# Reading a nanobody interface, substitution by substitution

Our target is a NIPSNAP domain-containing protein from Hydrogenophaga sp.

Target sequence: MIAFVRVAGVKPGKTGAALAFAKEMATYFKETQKRELEVLLPIGGAVQRVAWSARYNDLTELESVMNKLTSDPKYWELVNSASDNFIPGSFHDAIWKTV

Starting nanobody, numbered sequentially along the chain: QVQLQESGGGLVQAGGSLRLSCAASGRSISNDPMGWYRQAPGKERELVATIVSGGATLYADSVRGRFTIARDNAKNTVYLQMNSLNPEDTAVYYCNANDRQRFGPILETYWGQGTQVTVSS

Structure prediction before any mutation:
Amino acid sequence: MIAFVRVAGVKPGKTGAALAFAKEMATYFKETQKRELEVLLPIGGAVQRVAWSARYNDLTELESVMNKLTSDPKYWELVNSASDNFIPGSFHDAIWKTV
Amino acid sequence: QVQLQESGGGLVQAGGSLRLSCAASGRSISNDPMGWYRQAPGKERELVATIVSGGATLYADSVRGRFTIARDNAKNTVYLQMNSLNPEDTAVYYCNANDRQRFGPILETYWGQGTQVTVSS
């Protein structure tokens, strides 16, 4: 299994808007890819961040899904509509393999 | 990094046409999603048009059939042809680009400085 996690830093005062966007992206992901995208908030230690997580059978499936998302102009509209809520350069992706 | 510079804005009478240009420098935009957004006074910035590298487009309902986004990779430039303009199209128009990454530590959105379009009745 492949675990994919994306984390973004949230600007002060923008937590509500960033969470609303994260949920909208999860809805878009489920509708277009027929998969769950988990939305995560930090608890304890009060870090201004939002994260998204999904699981894939292998890297081929992850690549196929990501190619579909990034080829859809609606995906980029969602990203760009929320860009002012996030700290520039704060998006970070991590990809793990389960054992 | 990519730098974006919009041009082609101005004052035009209702029913008229303008073509906006967004010249990119610093890297090729041939693989990047590109878009035009606009912001009227007192309003939030809103989508006008988006084009992805494969040529698929999305338009706001308010501009569908009147505006056309086009990419010219040889000139590293994106255009917005605006026809049948009306006063409600009056706004600052911003070009944007995204770094198309499938994986990696950074997803970047780049914005130009904007160009004013004013449509008089």

The structures and binding effects we discuss all come from computation, and none has been measured.

## 1. V52K

We begin in the nanobody's CDR2 with V52K. The valine rests against S71 and P73 of the target.

Predicted affinity is much lower, and the starting design remains the incumbent. The variant cannot be placed reliably on the target, so we have no new contacts to read. A long, charged lysine probably fits poorly where a compact hydrophobic group sat.

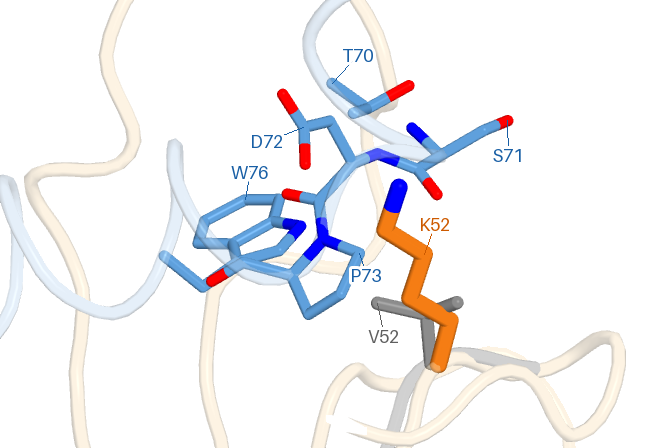
V52K, laid onto the earlier design's pose near target S71 and P73, with the old side chain gray, the new one orange and target residues blue. In every panel, a dashed line is a polar contact in that particular model; the discussion ignores those that don't recur across predictions.

## 2. S53A/R100Y

Next comes S53A/R100Y. In CDR2, S53 has no lasting contact with the target, while R100 in CDR3 touches the target's T70 and hydrogen-bonds to it.

The modelled interaction gets stronger, and this variant becomes the incumbent. A53 stays out of the interface. Y100 gives up the hydrogen bond but lies against both T70 and the target's W76. That aromatic contact is a plausible source of the gain, although we cannot separate the two substitutions.

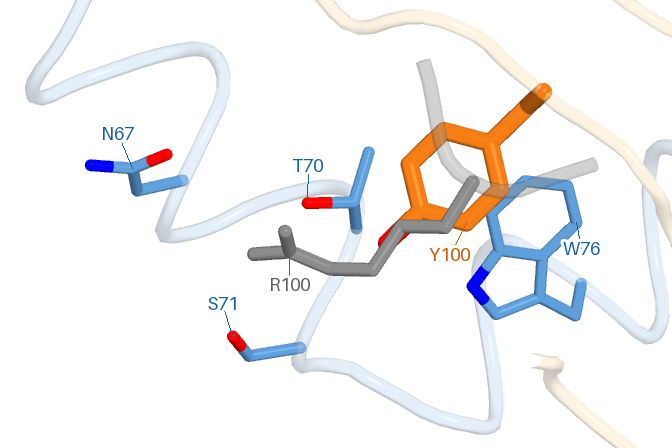
R100Y beside target N67, T70, S71 and W76.

## 3. L107I

Further along CDR3 we have L107I. The leucine sits on a hydrophobic patch formed by the target's W76, V79 and F91.

Predicted affinity is essentially unchanged, and we keep the incumbent. Yet the isoleucine holds no consistent contact with that patch. The leucine's packing may therefore matter less than it appears to.

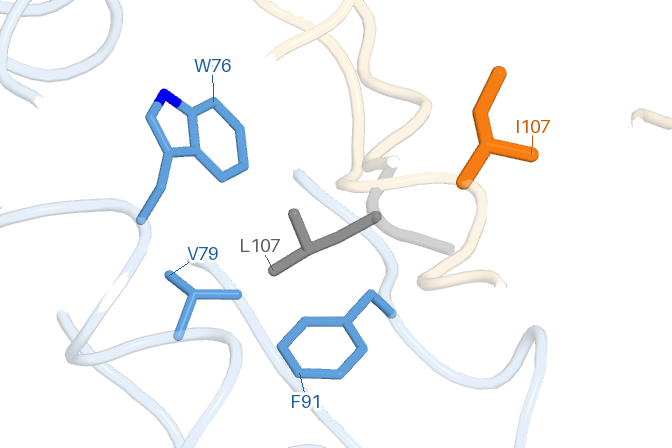
L107I with target W76, V79 and F91.

## 4. T109L

Now consider T109L, also in CDR3. In the incumbent, this threonine leans on S83, in a helix of the target.

The predicted effect is negative, so the threonine stays. Leucine reaches the target's N80 as well as S83, but notice that touching more does not help. Both neighbors are polar, and a purely hydrocarbon side chain may cover them without offering a hydrogen bond in return.

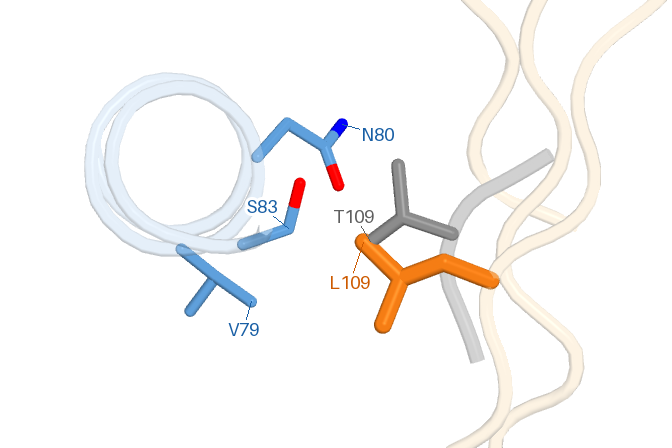
T109L next to target V79, N80 and S83.

## 5. L58E/G104A

This variant is L58E/G104A. L58 in CDR2 lies across the target's P73, K74 and E77, and G104 in CDR3 just grazes its D93.

Here the modelled interaction gets much weaker, and neither substitution is kept. E58 still meets P73 and K74, but puts a negative charge close to E77. A104 grazes D93 as before, while the nanobody's P105 picks up target H92 and its L107 loses target V79. Charge repulsion is a likely culprit, though the added methyl could also disturb CDR3.

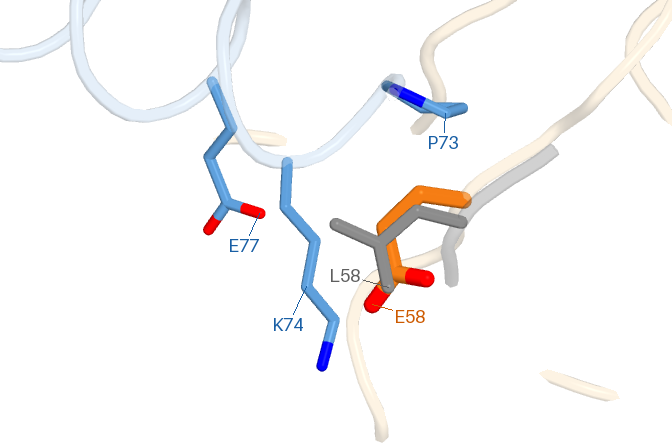
L58E alongside target P73, K74 and E77.

## 6. N96G

At the base of CDR3 we come to N96G. The asparagine forms a hydrogen bond with the target's N80.

Predicted affinity is lower, which leaves the incumbent in place. Glycine has no side chain to make that bond, and the position loses touch with the target. We can infer that the amide pairing is useful, although glycine may also loosen the base of the loop.

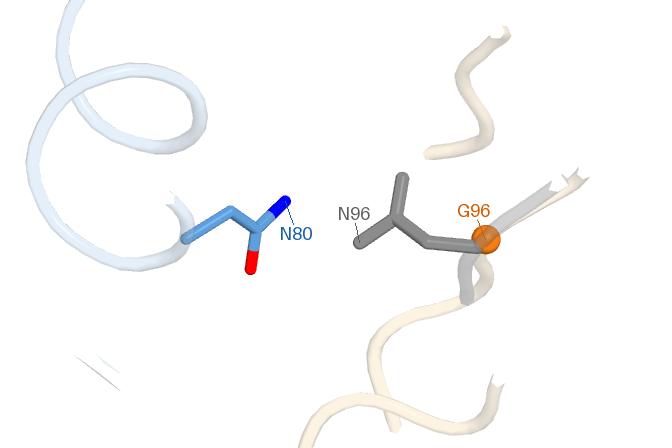
N96G facing target N80.

## 7. P33F/T57L

Take P33F/T57L. P33 in CDR1 sits against the target's W76, and T57 in CDR2 only brushes its P73.

The predicted effect is strongly negative, and the incumbent stands. No dependable binding arrangement emerges for this variant. Phenylalanine may be too bulky for the space beside W76, and it removes proline's backbone constraint, but we cannot rule out a contribution from the leucine.

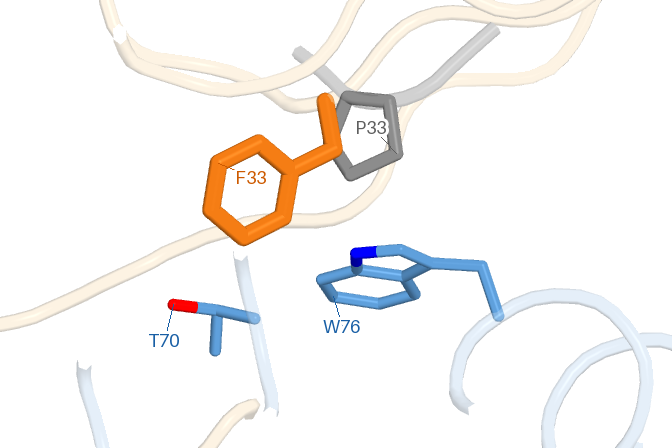
P33F near target T70 and W76.

## 8. E108Q/T109G

Back in CDR3, we have E108Q/T109G. E108 hydrogen-bonds to the backbone of G89 in a target loop, and T109 touches the target's S83.

The modelled interaction gets weaker, so the pair is dropped. Q108 keeps the bond to G89 and adds contact with target P88. G109 loses S83 and scarcely reaches N80, and the nanobody's F103 slips off target I95. Losing the side chain at 109 seems the likelier cause, though this variant does not isolate it.

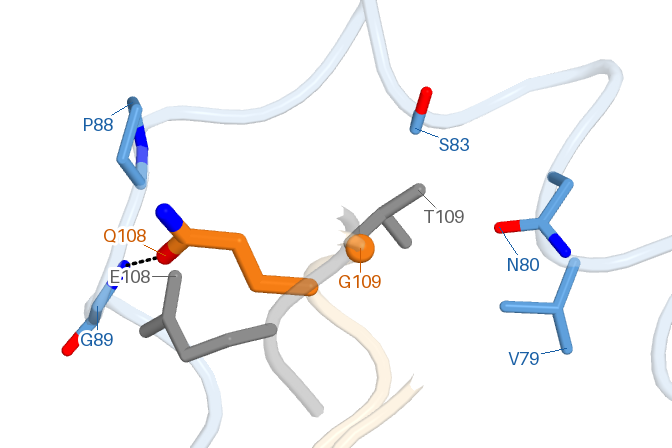
E108Q/T109G with target V79, N80, S83, P88 and G89.

## 9. V52P/L107I

Next is V52P/L107I. Recall that V52 meets the target's S71 and P73, and L107 its W76, V79 and F91.

Predicted affinity ends up far lower, and we stay with the incumbent. P52 keeps the valine's partners and adds W76, but its CDR2 neighbors lose ground: A56 leaves target P73, and L58 leaves K74 and E77. CDR3 shifts too, with I107 bonding backbone to backbone with target G89 and I106 taking over W76 and V79. Since L107I alone was neutral, suspicion falls on the proline, which may distort CDR2.

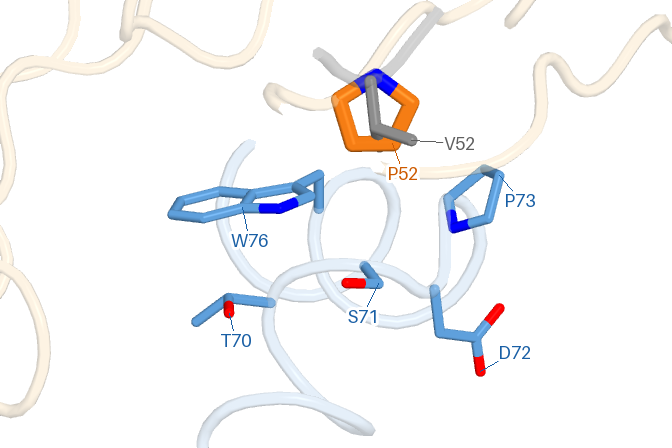
V52P among target T70, S71, D72, P73 and W76.

## 10. T109W

We return to position 109 with T109W. The threonine's partner is still the target's S83.

The predicted effect is positive, and we have a new incumbent, S53A/R100Y/T109W. The tryptophan spreads over target V79, N80, S83 and F91, and hydrogen-bonds to N80 and the backbone of V79. Nearby, the nanobody's R45 gains a hydrogen bond to S83. There are losses as well, including the contact of Y100 with target T70 and the salt bridge from R102 to target E63.

Why would tryptophan help where leucine did not? Probably because its broad ring reaches the hydrophobic V79 and F91 while also carrying a hydrogen-bond donor.

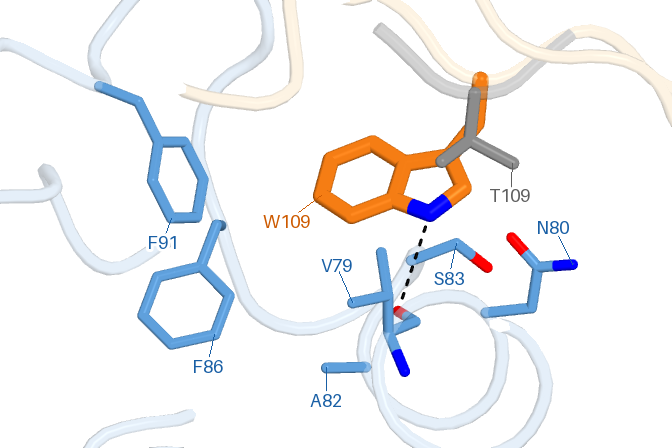
T109W with target V79, N80, S83 and F91.

## 11. E108K

Next door, E108K reverses a charge. In the current incumbent, the glutamate makes only a glancing contact with the target's P88.

The modelled interaction gets weaker, so we retain glutamate. The lysine finds no stable partner. Further off, the nanobody's F103 loses target E63, M66 and N67 while gaining L62. The local contacts do not explain this outcome, and the substitution may act through the shape of CDR3.

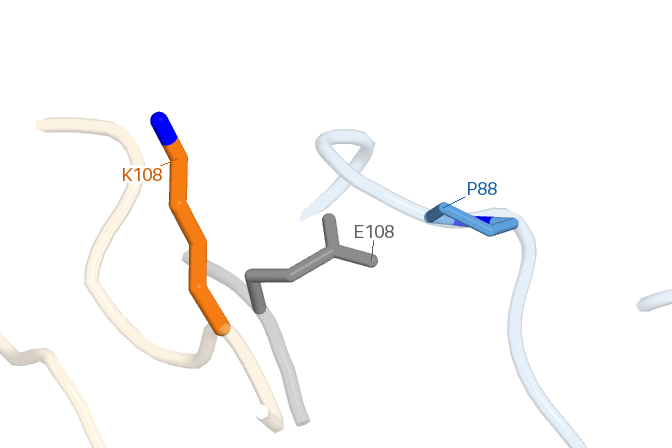
E108K near target P88.

## 12. W109S

Now we look at W109S. The tryptophan covers the target's V79, N80, S83 and F91, with hydrogen bonds to V79 and N80.

Predicted affinity is lower, and the tryptophan stays. Serine preserves a hydrogen bond to N80 but none of the packing, and the nanobody's R45 loses its bond to S83. A polar group alone is apparently not enough to replace the ring.

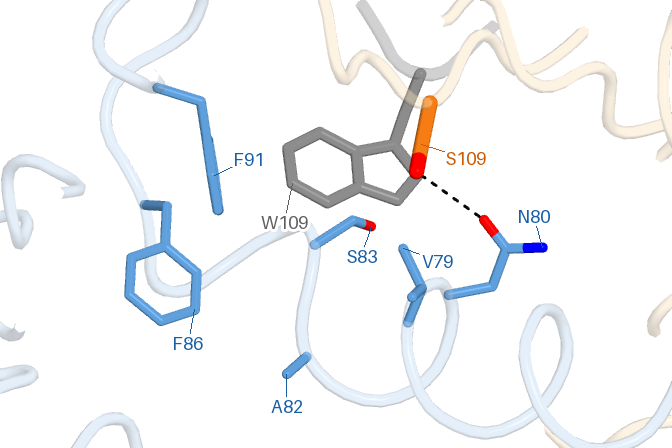
W109S with target V79, N80, S83 and F91.

## 13. P105R

In the middle of CDR3 we have P105R. The proline lies against R6, F91 and D93, on the target's strands.

With this substitution the modelled interaction gets stronger, and R105 joins the incumbent. The arginine keeps those contacts, adds H92, hydrogen-bonds to the backbone of F91 and forms a salt bridge with D93. Around it, the nanobody's F103 gains target F4 and a backbone hydrogen bond to R6, and R102 regains its salt bridge with E63. Arginine probably suits this spot because its long stem can lie along the strand while its charged tip pairs with the aspartate.

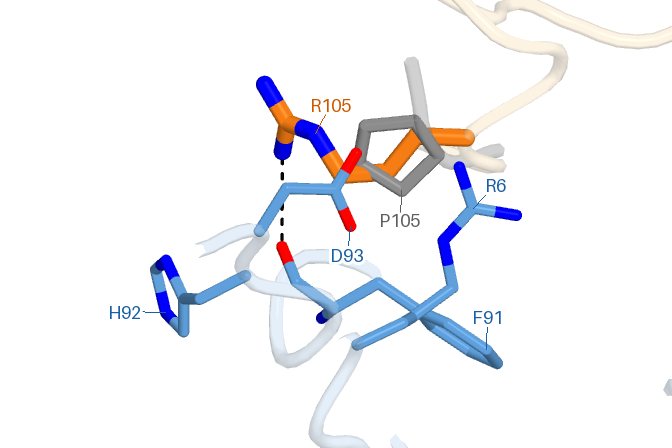
P105R against target R6, F91, H92 and D93.

## 14. L58P

We revisit CDR2 with L58P. The leucine still spans the target's P73, K74 and E77.

The predicted effect is negative, and the incumbent is unchanged. Proline touches only P73, and the nanobody's A56 loses its own contact with that residue. The ring is probably too short to cover the helix as leucine does, and it may strain the local backbone.

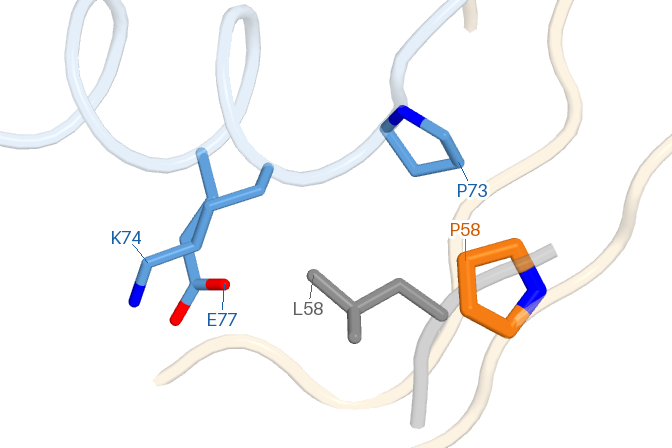
L58P beside target P73, K74 and E77.

## 15. F103W

Consider F103W in CDR3. The phenylalanine nestles among the target's F4, L62, E63, M66 and I95, and its backbone hydrogen-bonds to R6.

Predicted affinity stays about level, so phenylalanine is retained. Tryptophan preserves all of these contacts and adds a hydrogen bond to E63. This largely hydrophobic pocket seems to accept either ring, and the extra bond brings no evident benefit.

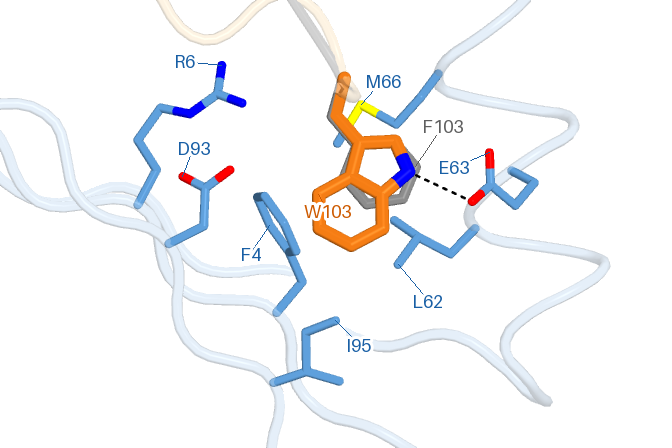
F103W among target F4, R6, L62, E63, M66 and I95.

## 16. F103N/E108I

Here we have F103N/E108I. F103 occupies the pocket we just saw, and E108 now rests on the target's P88.

The modelled interaction gets weaker, and neither substitution carries forward. Both new side chains lack a persistent contact with the target. The nanobody's R105 also loses target R6 and its bond to the F91 backbone. A small polar amide is likely a poor substitute for the ring, though the change at 108 may share the responsibility.

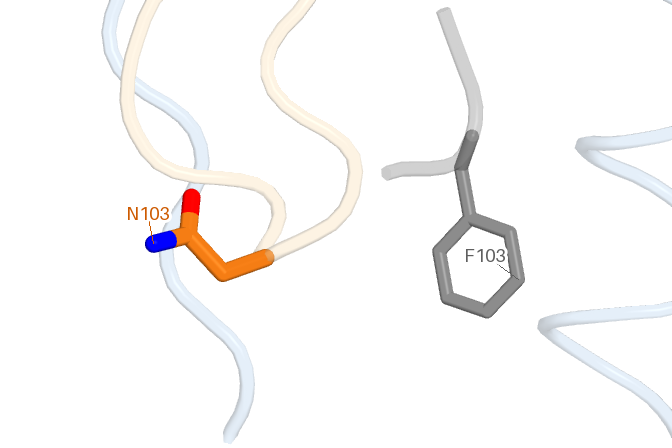
F103N, with the earlier binder laid onto the variant's pose.

## 17. F103V/R105I

We turn to F103V/R105I. F103 fills its pocket, while R105 runs along the target's R6, F91, H92 and D93, forming a salt bridge with D93.

Predicted affinity is much lower, and the incumbent holds. Valine only skims target M66. Isoleucine still touches R6 and D93, but cannot supply the salt bridge or the side-chain hydrogen bond. The nanobody's L107 and E108 also lose their hold on target G89 and P88. Hydrophobicity alone seems insufficient here, although we cannot apportion the loss between the substitutions.

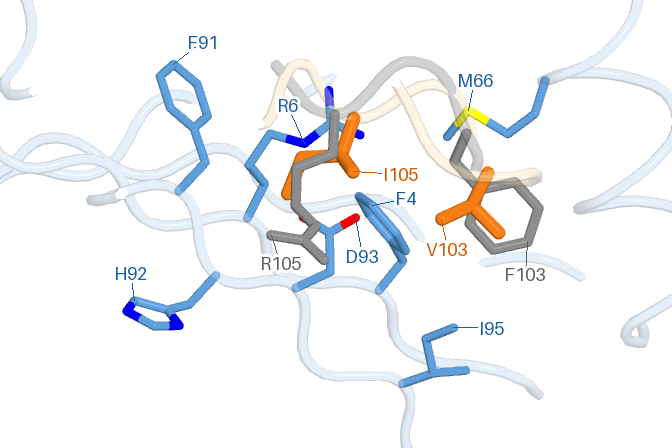
F103V/R105I with target F4, R6, M66, F91, D93 and I95.

## What this target wants

The best design overall is S53A/R100Y/P105R/T109W. Its predicted affinity is much higher than that of the starting nanobody, and its interface is modelled with confidence.

Final sequence: QVQLQESGGGLVQAGGSLRLSCAASGRSISNDPMGWYRQAPGKERELVATIVAGGATLYADSVRGRFTIARDNAKNTVYLQMNSLNPEDTAVYYCNANDYQRFGRILEWYWGQGTQVTVSS

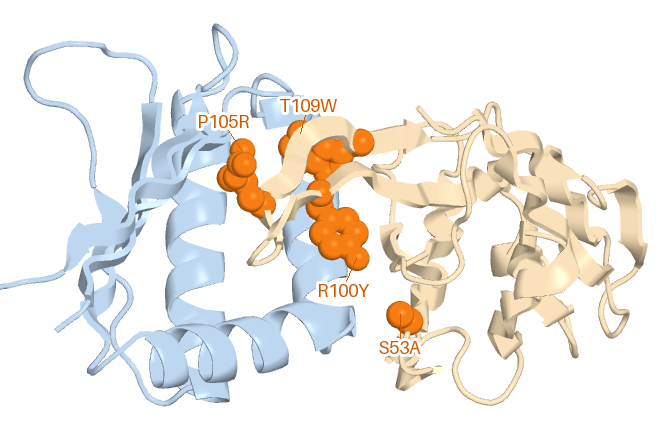
The whole final complex, with the target pale blue, the nanobody pale orange and the side chains that differ from the start as orange spheres.

The predictions favor a CDR3 that combines aromatic packing with well-placed polar groups. At nanobody position 109, that means tryptophan, covering target V79 and F91 while hydrogen-bonding to N80. At 105 it means arginine, paired with target D93. Position 103 takes phenylalanine or tryptophan in the pocket by target F4, L62, M66 and I95. Tyrosine at 100, against target W76, also looks useful, although it was only tried together with S53A.

They also favor preserving the hydrogen bonds to target N80 from the nanobody's Y37, N96 and N98, of which only N96 was tested. Along the target helix bearing P73 and W76, the modest hydrophobic side chains of the nanobody's P33, V52 and L58 are best left in place, and E108 is worth keeping for less clear reasons.

Finally, the predictions argue against lysine at 52, proline at 52 or 58, and glycine at 96. With less certainty, since these came in paired substitutions, they discourage an acidic residue facing target E77, a bulky ring at 33 and a small side chain at 103.